A helical minibinder against a Photorhabdus protein

The site posed a problem of mixed chemistry. Its helices displayed leucine, isoleucine, methionine and phenylalanine among charged glutamates and lysines, so a partner had to cover oily surface without stranding charges away from water. The target was a protein, or possibly one domain of it, encoded in segment 10/17 of the Photorhabdus luminescens subsp. laumondii TTO1 genome.

Target sequence: MNPYAVYDEIEEKRLEDEHYREIILEQQGMDAEIIYNKLPELAGIFSIETNKLFGELLTENDEAAELVNSLLYELSLMKVKMEDI

The starting binder had 93 residues and met the target through helices 1, 2 and 4.

Starting sequence: MEEKEKKFIELLKEFFGEEPKNREFEKILIYIFKIFMVVAAGAKDKKKMEKEEKEVKEALDKEEEEASEDFKKIIRLLKKLLKKLAEEVKKKQ

Predicted structure:
């Protein structure tokens, strides 16, 4: 087995993975912007008391906040996958 | 309830794009909304929240059975979020 062929194959895969991650990061930024721009209107769906409760739950609990972030990441990743031919 | 759900989905419509697979994202947004409604119920009526939590969890279990592997991962996150938020609401009372 040619060890240089294995190295080239590993490096090529690494570069492809890095490019793919950059695409996902760009999608996350765009999705975050969409959500932030809609937050005032989204808050209008719920009462003031309910929005205050949401804020408390997410700021006082790292696990809940991390679950929201993981959910948003997986949604952005899925959007990238669905646009891949 | 249905009117608020439609408004929630309409406000986030840009998130979907125009692809046929946007029905899957719409379902996810509907369940995110339902999870928030469970939490909202808990602000006033803990027993109502517990009933609604059970109903949403059962619906998510069914969706998970039918979902693709990528969608299953998202559904499992939704179930974890539902459970965690409901637990934290109970602690505040």
């Amino acid at each position: 087995m040619n060890p240089y062929a294995v190295y080239d194959e590993i490096e090529e895969k690494r570069l492809e993975d890095e490019h793919y991650r950059e695409i996902i990061l760009e999608q996350q930024g765009m999705d975050a912007e969409i959500i932030y721009n809609k937050l005032p209107e989204l808050a209008g769906i719920f009462s003031i008391e309910t929005n205050k409760l949401f804020g408390e739950l997410l700021t006082e609990n790292d696990e809940a906040a991390e679950l929201v972030n993981s959910l948003l990441y997986e949604l952005s990743l899925m959007k990238v996958k669905m646009e891949d031919i | 309830m249905e009117e608020k759900e439609k408004k929630f989905i309409e406000l986030l419509k840009e998130f979907f794009g125009e692809e046929p697979k946007n029905r899957e994202f719409e379902k996810i947004l509907i369940y995110i909304f339902k999870i928030f409604m469970v939490v909202a119920a808990g602000a006033k009526d803990k027993k109502k929240m517990e009933k609604e939590e059970k109903e949403v969890k059962e619906a998510l279990d069914k969706e998970e059975e039918e979902a693709s592997e990528d969608f299953k991962k998202i559904i499992r996150l939704l179930k974890k979020l539902l459970k965690k938020l409901a637990e934290e609401v109970k602690k505040k009372q």

Every structure and binding effect described here was computed, and none was measured. A script chose the edits, all in the binder, and each variant was built on and compared with the incumbent, the best design up to that point.

1. With p.Lys7Ala, p.Leu11Phe and p.Glu24Asp, predicted binding was weaker. In helix 1, Ala7 still touched target Ile45, but Phe11 exchanged the target's Glu41 and Ile45 for Ile35 and Lys38. Position 24 made no steady contact either way. Binder Phe33 and Phe36 both lost target Phe46, suggesting that the larger ring had disturbed neighbouring packing.

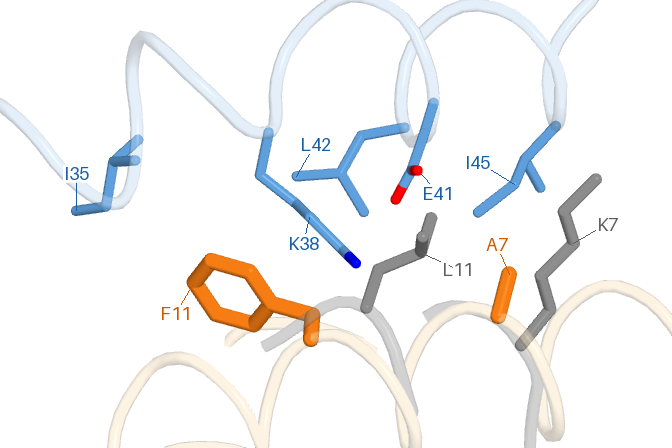
Edits p.Leu11Phe and p.Lys7Ala near target Ile35, Lys38, Leu42 and Ile45, with old side chains gray, new ones orange and target residues blue. These views use one predicted model apiece and draw its polar contacts as dashes; some don't hold up in repeat predictions, and the text doesn't count them.

2. The helix 4 edits p.Lys84Phe and p.Val89Ile left computed binding about level. Phe84 gave up lysine's salt bridge to target Glu63 and its contact with Leu67, but reached Asn61. Ile89 added target Leu53 to Leu57. New packing may have offset the lost polar interactions, and the incumbent stayed.

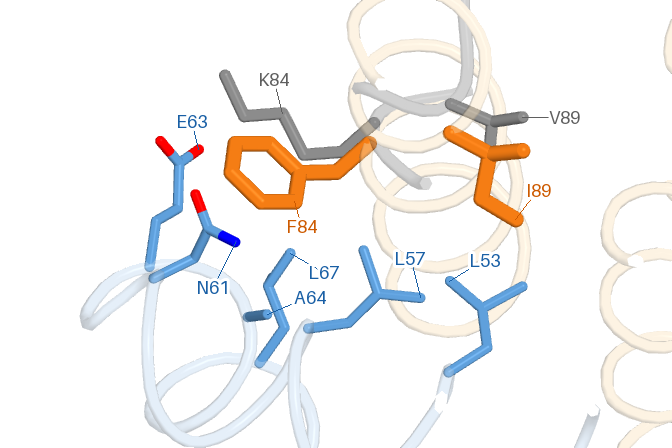
Edits p.Lys84Phe and p.Val89Ile with target Leu53, Leu57, Asn61, Glu63 and Leu67.

3. A variant carrying p.Lys21Ile, p.Asp70Asn and p.Lys80Met was predicted to bind about as well as the incumbent, and was set aside. Neutral Asn70 replaced a salt bridge to target Lys81 with a hydrogen bond and left Met78. Met80 lay against target Leu67, as lysine's hydrocarbon stem had, while position 21 stayed clear of the target.

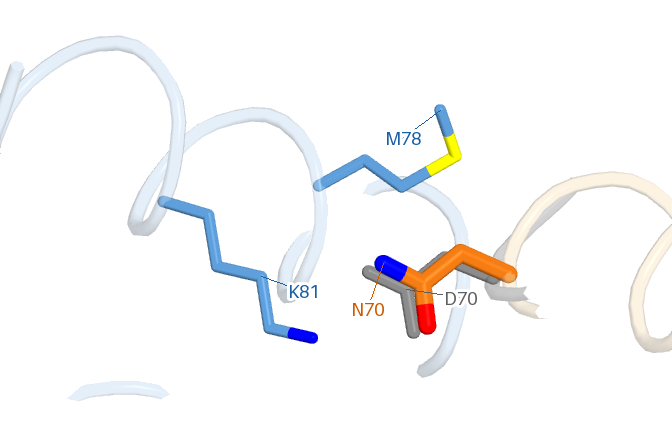
Edit p.Asp70Asn beside target Met78 and Lys81.

4. When p.Asp70Asn was paired with p.Leu77Phe, computed binding went down. Asn70 now held no steady contact. In helix 4, Phe77 kept the target's Ser70 and Glu74 but lost Leu71, and binder Leu81 came off target Val68. Since the previous variant had tolerated Asn70, the rigid ring was the likelier cause, perhaps fitting less closely than leucine.

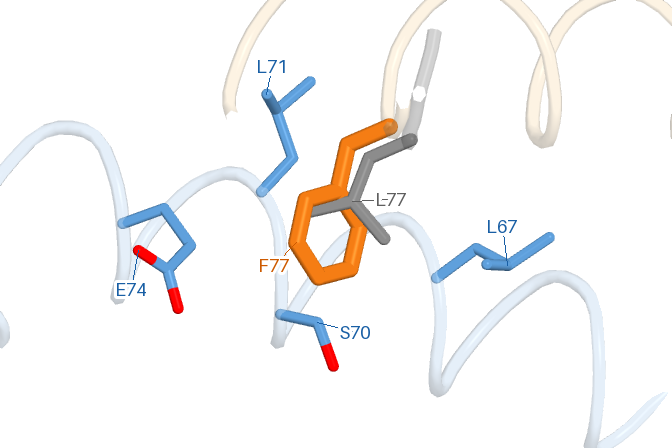
Edit p.Leu77Phe among target Leu67, Ser70, Leu71 and Glu74.

5. The edits p.Lys4Tyr, p.Glu24Asp and p.Lys80Leu made little difference to the modelled interaction. Tyr4 and Leu80 took over the lysines' contacts with target Ile45 and Leu67 respectively, and Asp24 found no partner. Binder Lys73 lost its salt bridge to target Glu74, while binder Glu14 gained one to Lys38, possibly an even trade. The starting design remained the incumbent.

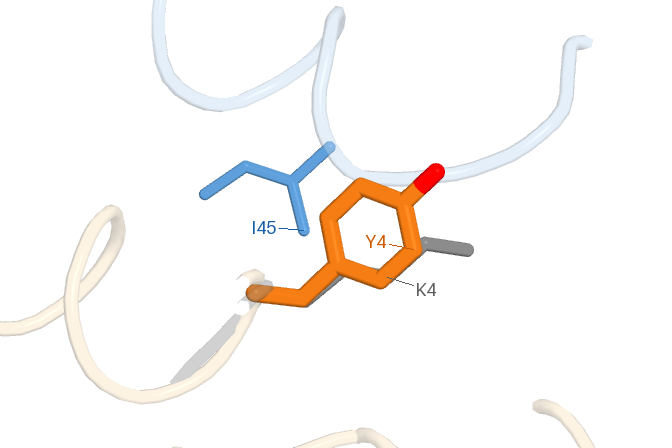
Edit p.Lys4Tyr against target Ile45.

6. Combining p.Leu11Val, p.Phe36Ile and p.Lys48Ile made the modelled interaction stronger. Val11 kept target Glu41 and Leu42 and swapped Ile45 for Lys38. In helix 2, Ile36 retained target Phe46 and Phe54, whereas position 48 in helix 3 had no steady contact. Smaller hydrophobic side chains may have let the helices settle more snugly, though no edit was tested alone. All three entered the new incumbent.

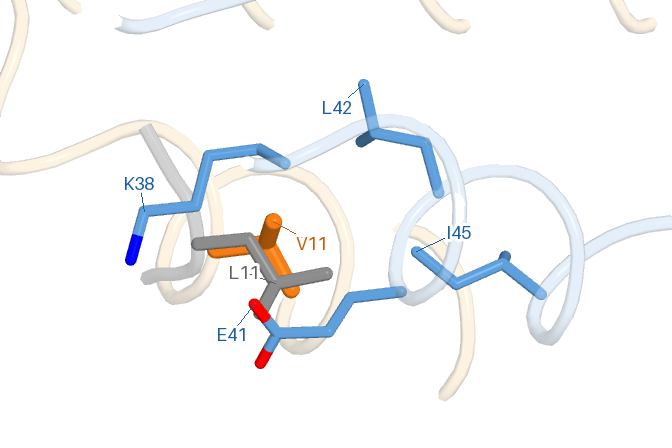
Edit p.Leu11Val with target Lys38, Glu41, Leu42 and Ile45.

7. After p.Lys4Met, p.Phe15Gln and p.Ile36Lys, predicted binding was much weaker. Met4 stayed on target Ile45. Phe15 had spanned the target's Asp31, Ile35, Leu72 and Leu75 and made a backbone hydrogen bond to Lys79; Gln15 merely grazed Lys38. Lys36 hydrogen-bonded to target Asn51 but brought a charge beside Phe46 and Phe54. Either polar replacement could have been costly on such oily surface.

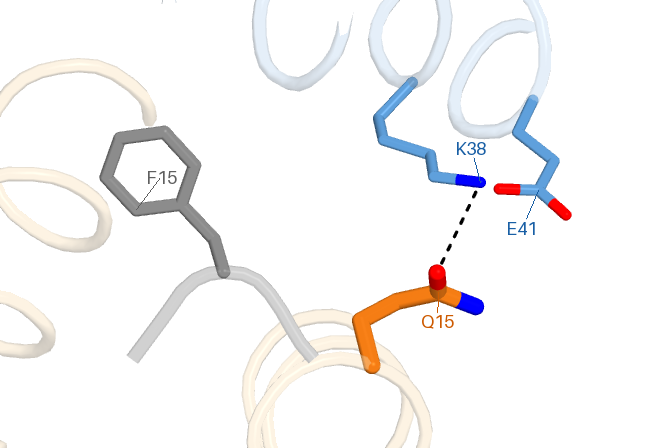
Edit p.Phe15Gln near target Lys38 and Glu41, with the old binder superposed on the new pose.

8. With p.Phe8Ser, p.Phe16Leu and p.Glu88Phe, the design was less likely to bind, by the model. Small, polar Ser8 abandoned the target's Leu42, Ile45 and Phe46. Leu16 gained a backbone hydrogen bond to target Lys79, and Phe88 traded a hydrogen bond to Asn61 for broader packing on Glu56, Leu57 and Glu60. The hole at position 8 plausibly outweighed those additions.

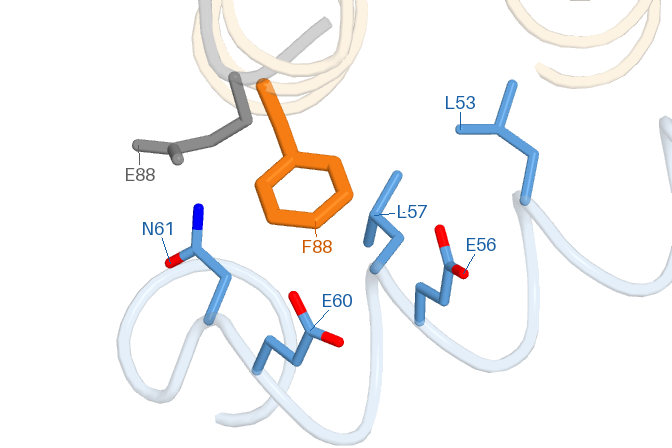
Edit p.Glu88Phe with target Glu56, Leu57, Glu60 and Asn61.

9. Computed binding went up with p.Phe16Leu and p.Lys92Arg, and both were carried forward. Position 16 had no steady target contact before or after. At the end of helix 4, Arg92 kept lysine's salt bridges to target Glu56 and Glu60 and its packing on Leu53, but lost Leu57. Arginine's broad charged group may have suited the paired carboxylates, although the contacts offered no clear explanation.

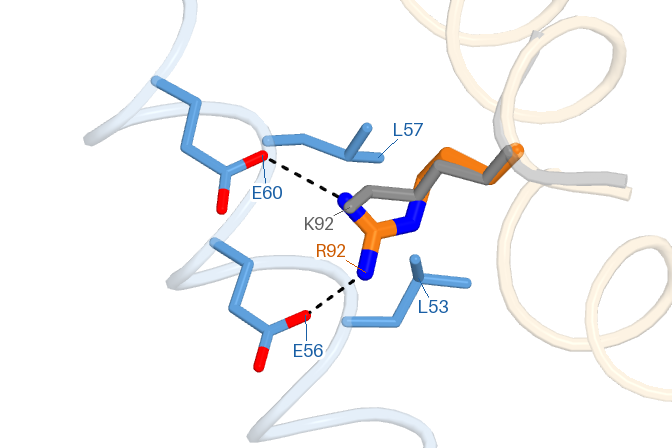
Edit p.Lys92Arg facing target Leu53, Glu56, Leu57 and Glu60.

10. Predicted binding scarcely moved with p.Lys4Leu, p.Lys21Arg and p.Ile28Val, so the incumbent stood. Leu4 and Val28 preserved contacts with target Ile45 and Leu75 respectively. Lys21, near the start of helix 2, had by now reached target Met82 and formed a salt bridge with Glu83; Arg21 only brushed Met82. That outlying bridge seemed to contribute little.

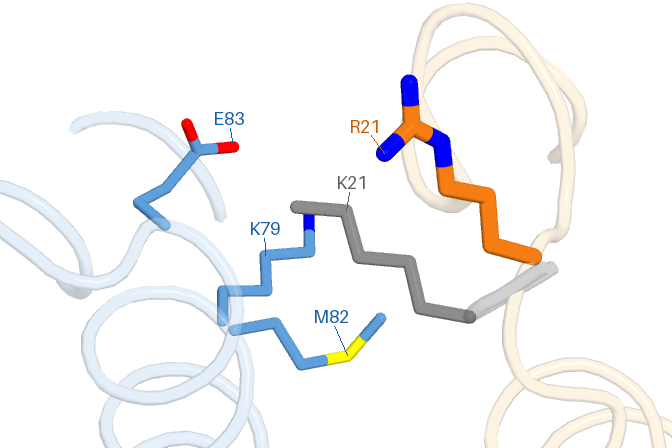
Edit p.Lys21Arg near target Lys79, Met82 and Glu83.

11. The variant with p.Val11Phe, p.Glu88Lys and p.Arg92Lys was predicted to bind worse. Phe11 lost target Glu41, and neighbouring binder Leu12 came away from Lys38 and Leu42. Lys92 still packed on the target but lacked the salt bridges to Glu56 and Glu60. Lys88 left target Asn61, paired with Glu60 and Asp62, and hydrogen-bonded to the Leu57 backbone, which apparently could not repay the losses.

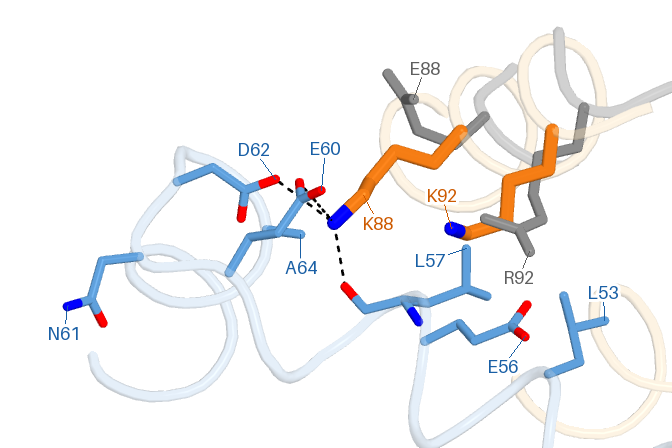
Edits p.Arg92Lys and p.Glu88Lys with target Glu56, Leu57, Glu60, Asn61 and Asp62.

12. The modelled interaction got weaker with p.Lys21Asn, p.Lys44Asn and p.Asp70Val. Asn21 and Val70 stayed on target Met82 and Met78 respectively, but the salt bridges to Glu83 and Lys81 disappeared. Position 44 made no steady contact. Each bridge had been lost before without evident cost, so losing both, or some effect within the binder, may have mattered.

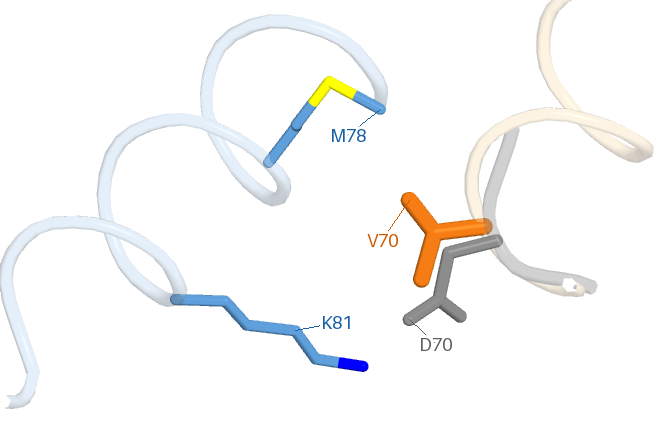
Edit p.Asp70Val beside target Met78 and Lys81.

13. With p.Leu81Glu and p.Arg92Met, the design was far less likely to bind, by the model. No reliable bound arrangement emerged, so new contacts could not be read. Leu81 had rested on target Val68, where a carboxylate would probably be poorly solvated, and methionine could not replace arginine's salt bridges to target Glu56 and Glu60.

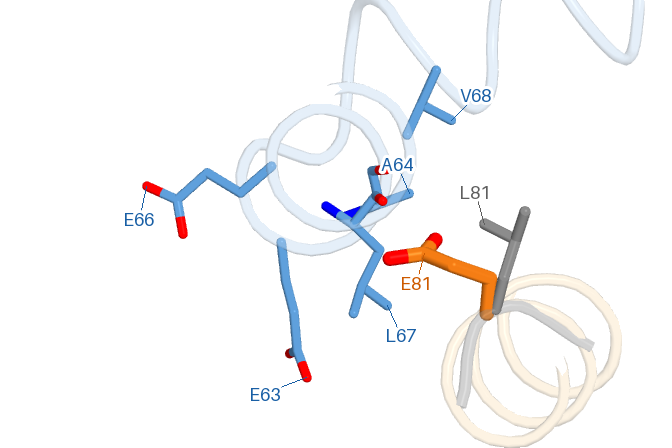
Edit p.Leu81Glu near target Glu63, Leu67 and Val68, with the variant superposed on the earlier design's pose.

14. The pair p.Val11Phe and p.Arg92Lys sent computed binding sharply down. Lys92 kept arginine's contacts, salt bridges included. Phe11 again lost target Glu41, and binder Leu12 again left Lys38 and Leu42, pointing to crowding along helix 1. Variant 11 differed only by having Lys88 and had suffered less, so that lysine appeared helpful in this setting.

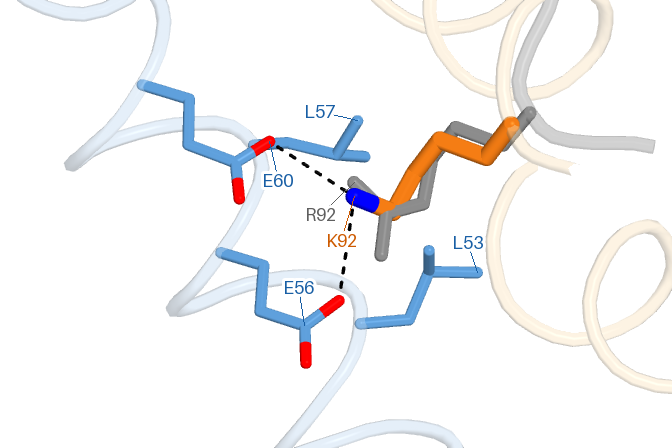
Edit p.Arg92Lys with target Leu53, Glu56, Leu57 and Glu60.

15. Predicted binding was stronger with p.Glu24Pro, p.Phe71Trp and p.Glu88Leu. Pro24 reached target Met82, where glutamate had made no steady contact, and Trp71 offered a larger ring to Met78. Leu88 surrendered the hydrogen bond to target Asn61 but stayed against it and added Leu57. Extra nonpolar coverage at both ends of the site was a plausible shared cause, and this variant became the incumbent.

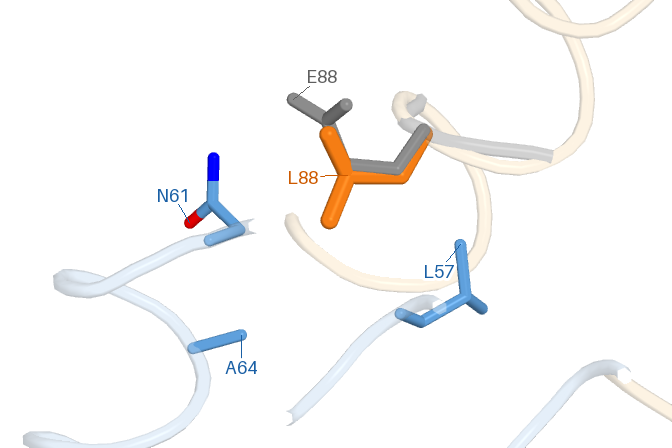
Edit p.Glu88Leu beside target Leu57, Asn61 and Ala64.

16. A design with p.Lys7Arg, p.Leu12Ala and p.Val39Thr was predicted to bind worse. Arg7 remained on target Ile45, but Ala12 fell short of Leu42. In helix 2, Thr39 shifted from target Leu53 to Phe54, bringing a hydroxyl to nonpolar surface, and binder Leu85 lost target Leu57. Thinner hydrophobic packing was the likely cost.

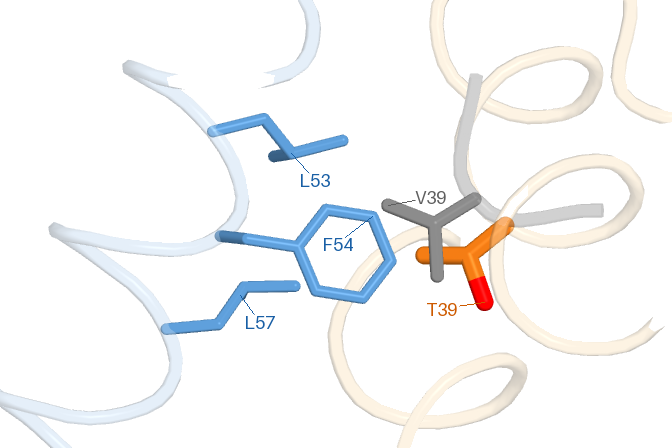
Edit p.Val39Thr among target Leu53, Phe54 and Leu57.

17. Following p.Phe15Gln, p.Ile74Val and p.Leu88Phe, computed binding fell. Gln15 touched only target Ile34, forfeiting the ring's contacts with Asp31, Ile35, Leu75 and Lys79. Shorter Val74 lost target Met78, while Phe88 added Glu60. As in variant 7, glutamine seemed unable to fill the space that Phe15 had occupied.

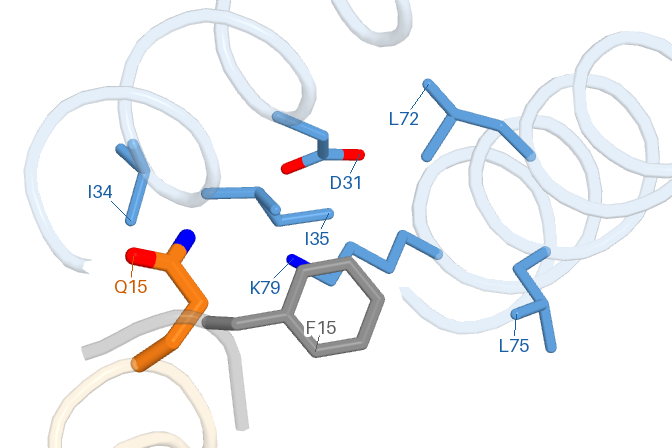
Edit p.Phe15Gln with target Asp31, Ile34, Ile35, Leu75 and Lys79.

18. The edits p.Val11Phe, p.Trp71Phe and p.Arg92Lys made the modelled interaction much weaker. Phe71 still met target Met78, and Lys92 kept the bridges to Glu56 and Glu60. Phe11 held only target Leu42, losing Lys38 and Glu41. Every variant with Phe11 had fared badly, which implicated its bulk, although it was never tested alone and always came with lysine at position 92.

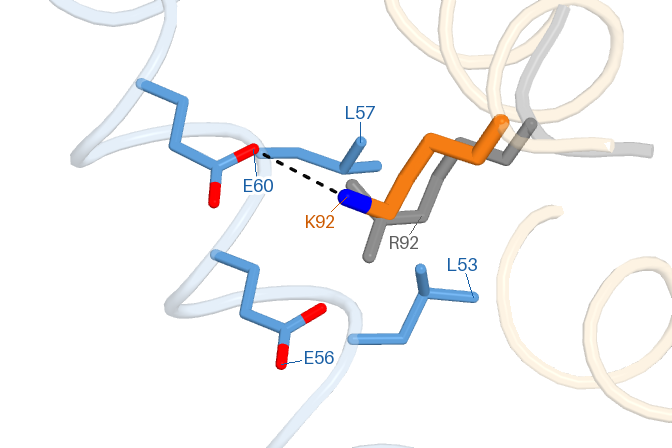
Edit p.Arg92Lys near target Leu53, Glu56, Leu57 and Glu60.

19. With p.Ile28Phe, p.Val39Phe and p.Leu88Glu, predicted binding was weaker. Phe28 added target Leu71 to Leu75, but binder Ile32 lost Leu71 and binder Lys73 lost its bridge to Glu74. Phe39 moved from target Leu53 to Phe54 and Leu57. Glu88 regained the hydrogen bond to target Asn61 while placing a charge against Leu57. The rings may have displaced useful packing.

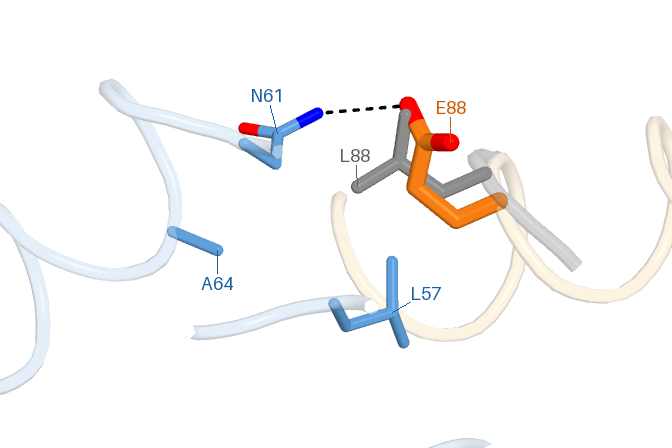
Edit p.Leu88Glu with target Leu57, Asn61 and Ala64.

Variant 15 was the best design overall, with a confidently modelled interface and far stronger predicted binding than the start. It carried p.Leu11Val, p.Phe16Leu, p.Glu24Pro, p.Phe36Ile, p.Lys48Ile, p.Phe71Trp, p.Glu88Leu and p.Lys92Arg.

Final sequence: MEEKEKKFIEVLKEFLGEEPKNRPFEKILIYIFKIIMVVAAGAKDKKIMEKEEKEVKEALDKEEEEASEDWKKIIRLLKKLLKKLAELVKKRQ

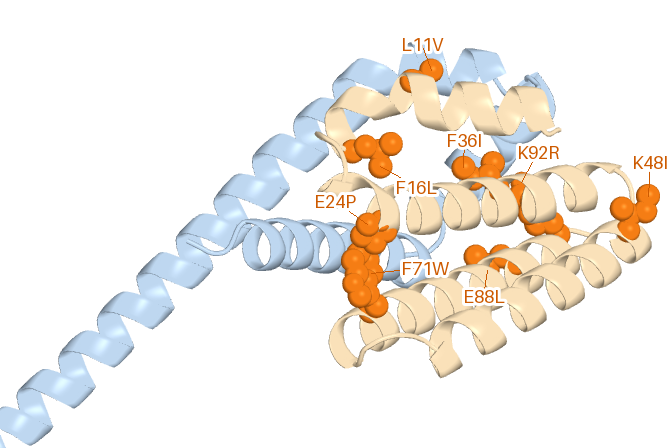
The final complex, with the target pale blue, the binder pale orange and side chains that differ from the start as orange spheres.

Because edits came in groups, the preference at any one position remained an inference. The predictions favored a closely fitted hydrophobic interface. In helix 1, that meant Phe8 and Leu12 on the target's Leu42 region, compact Val11 beside them, and Phe15 across target Ile35 and Leu75. In helix 2, Ile36 and Val39 covered target Phe46, Phe54 and Leu53. In helix 4, aliphatic Ile74, Leu77 and Leu81 followed the target from Met78 to Val68.

At the margins, the predictions favored nonpolar Pro24, Trp71 and Leu88 against target Met82, Met78 and Leu57, with Arg92 facing the acidic Glu56 and Glu60. Binder positions 4 and 80 tolerated other side chains. The changes to avoid, by the model, were added rings at binder positions 11, 28, 39 and 77, small residues at 8 and 12, and polar or charged groups at 15, 36, 39 and 81.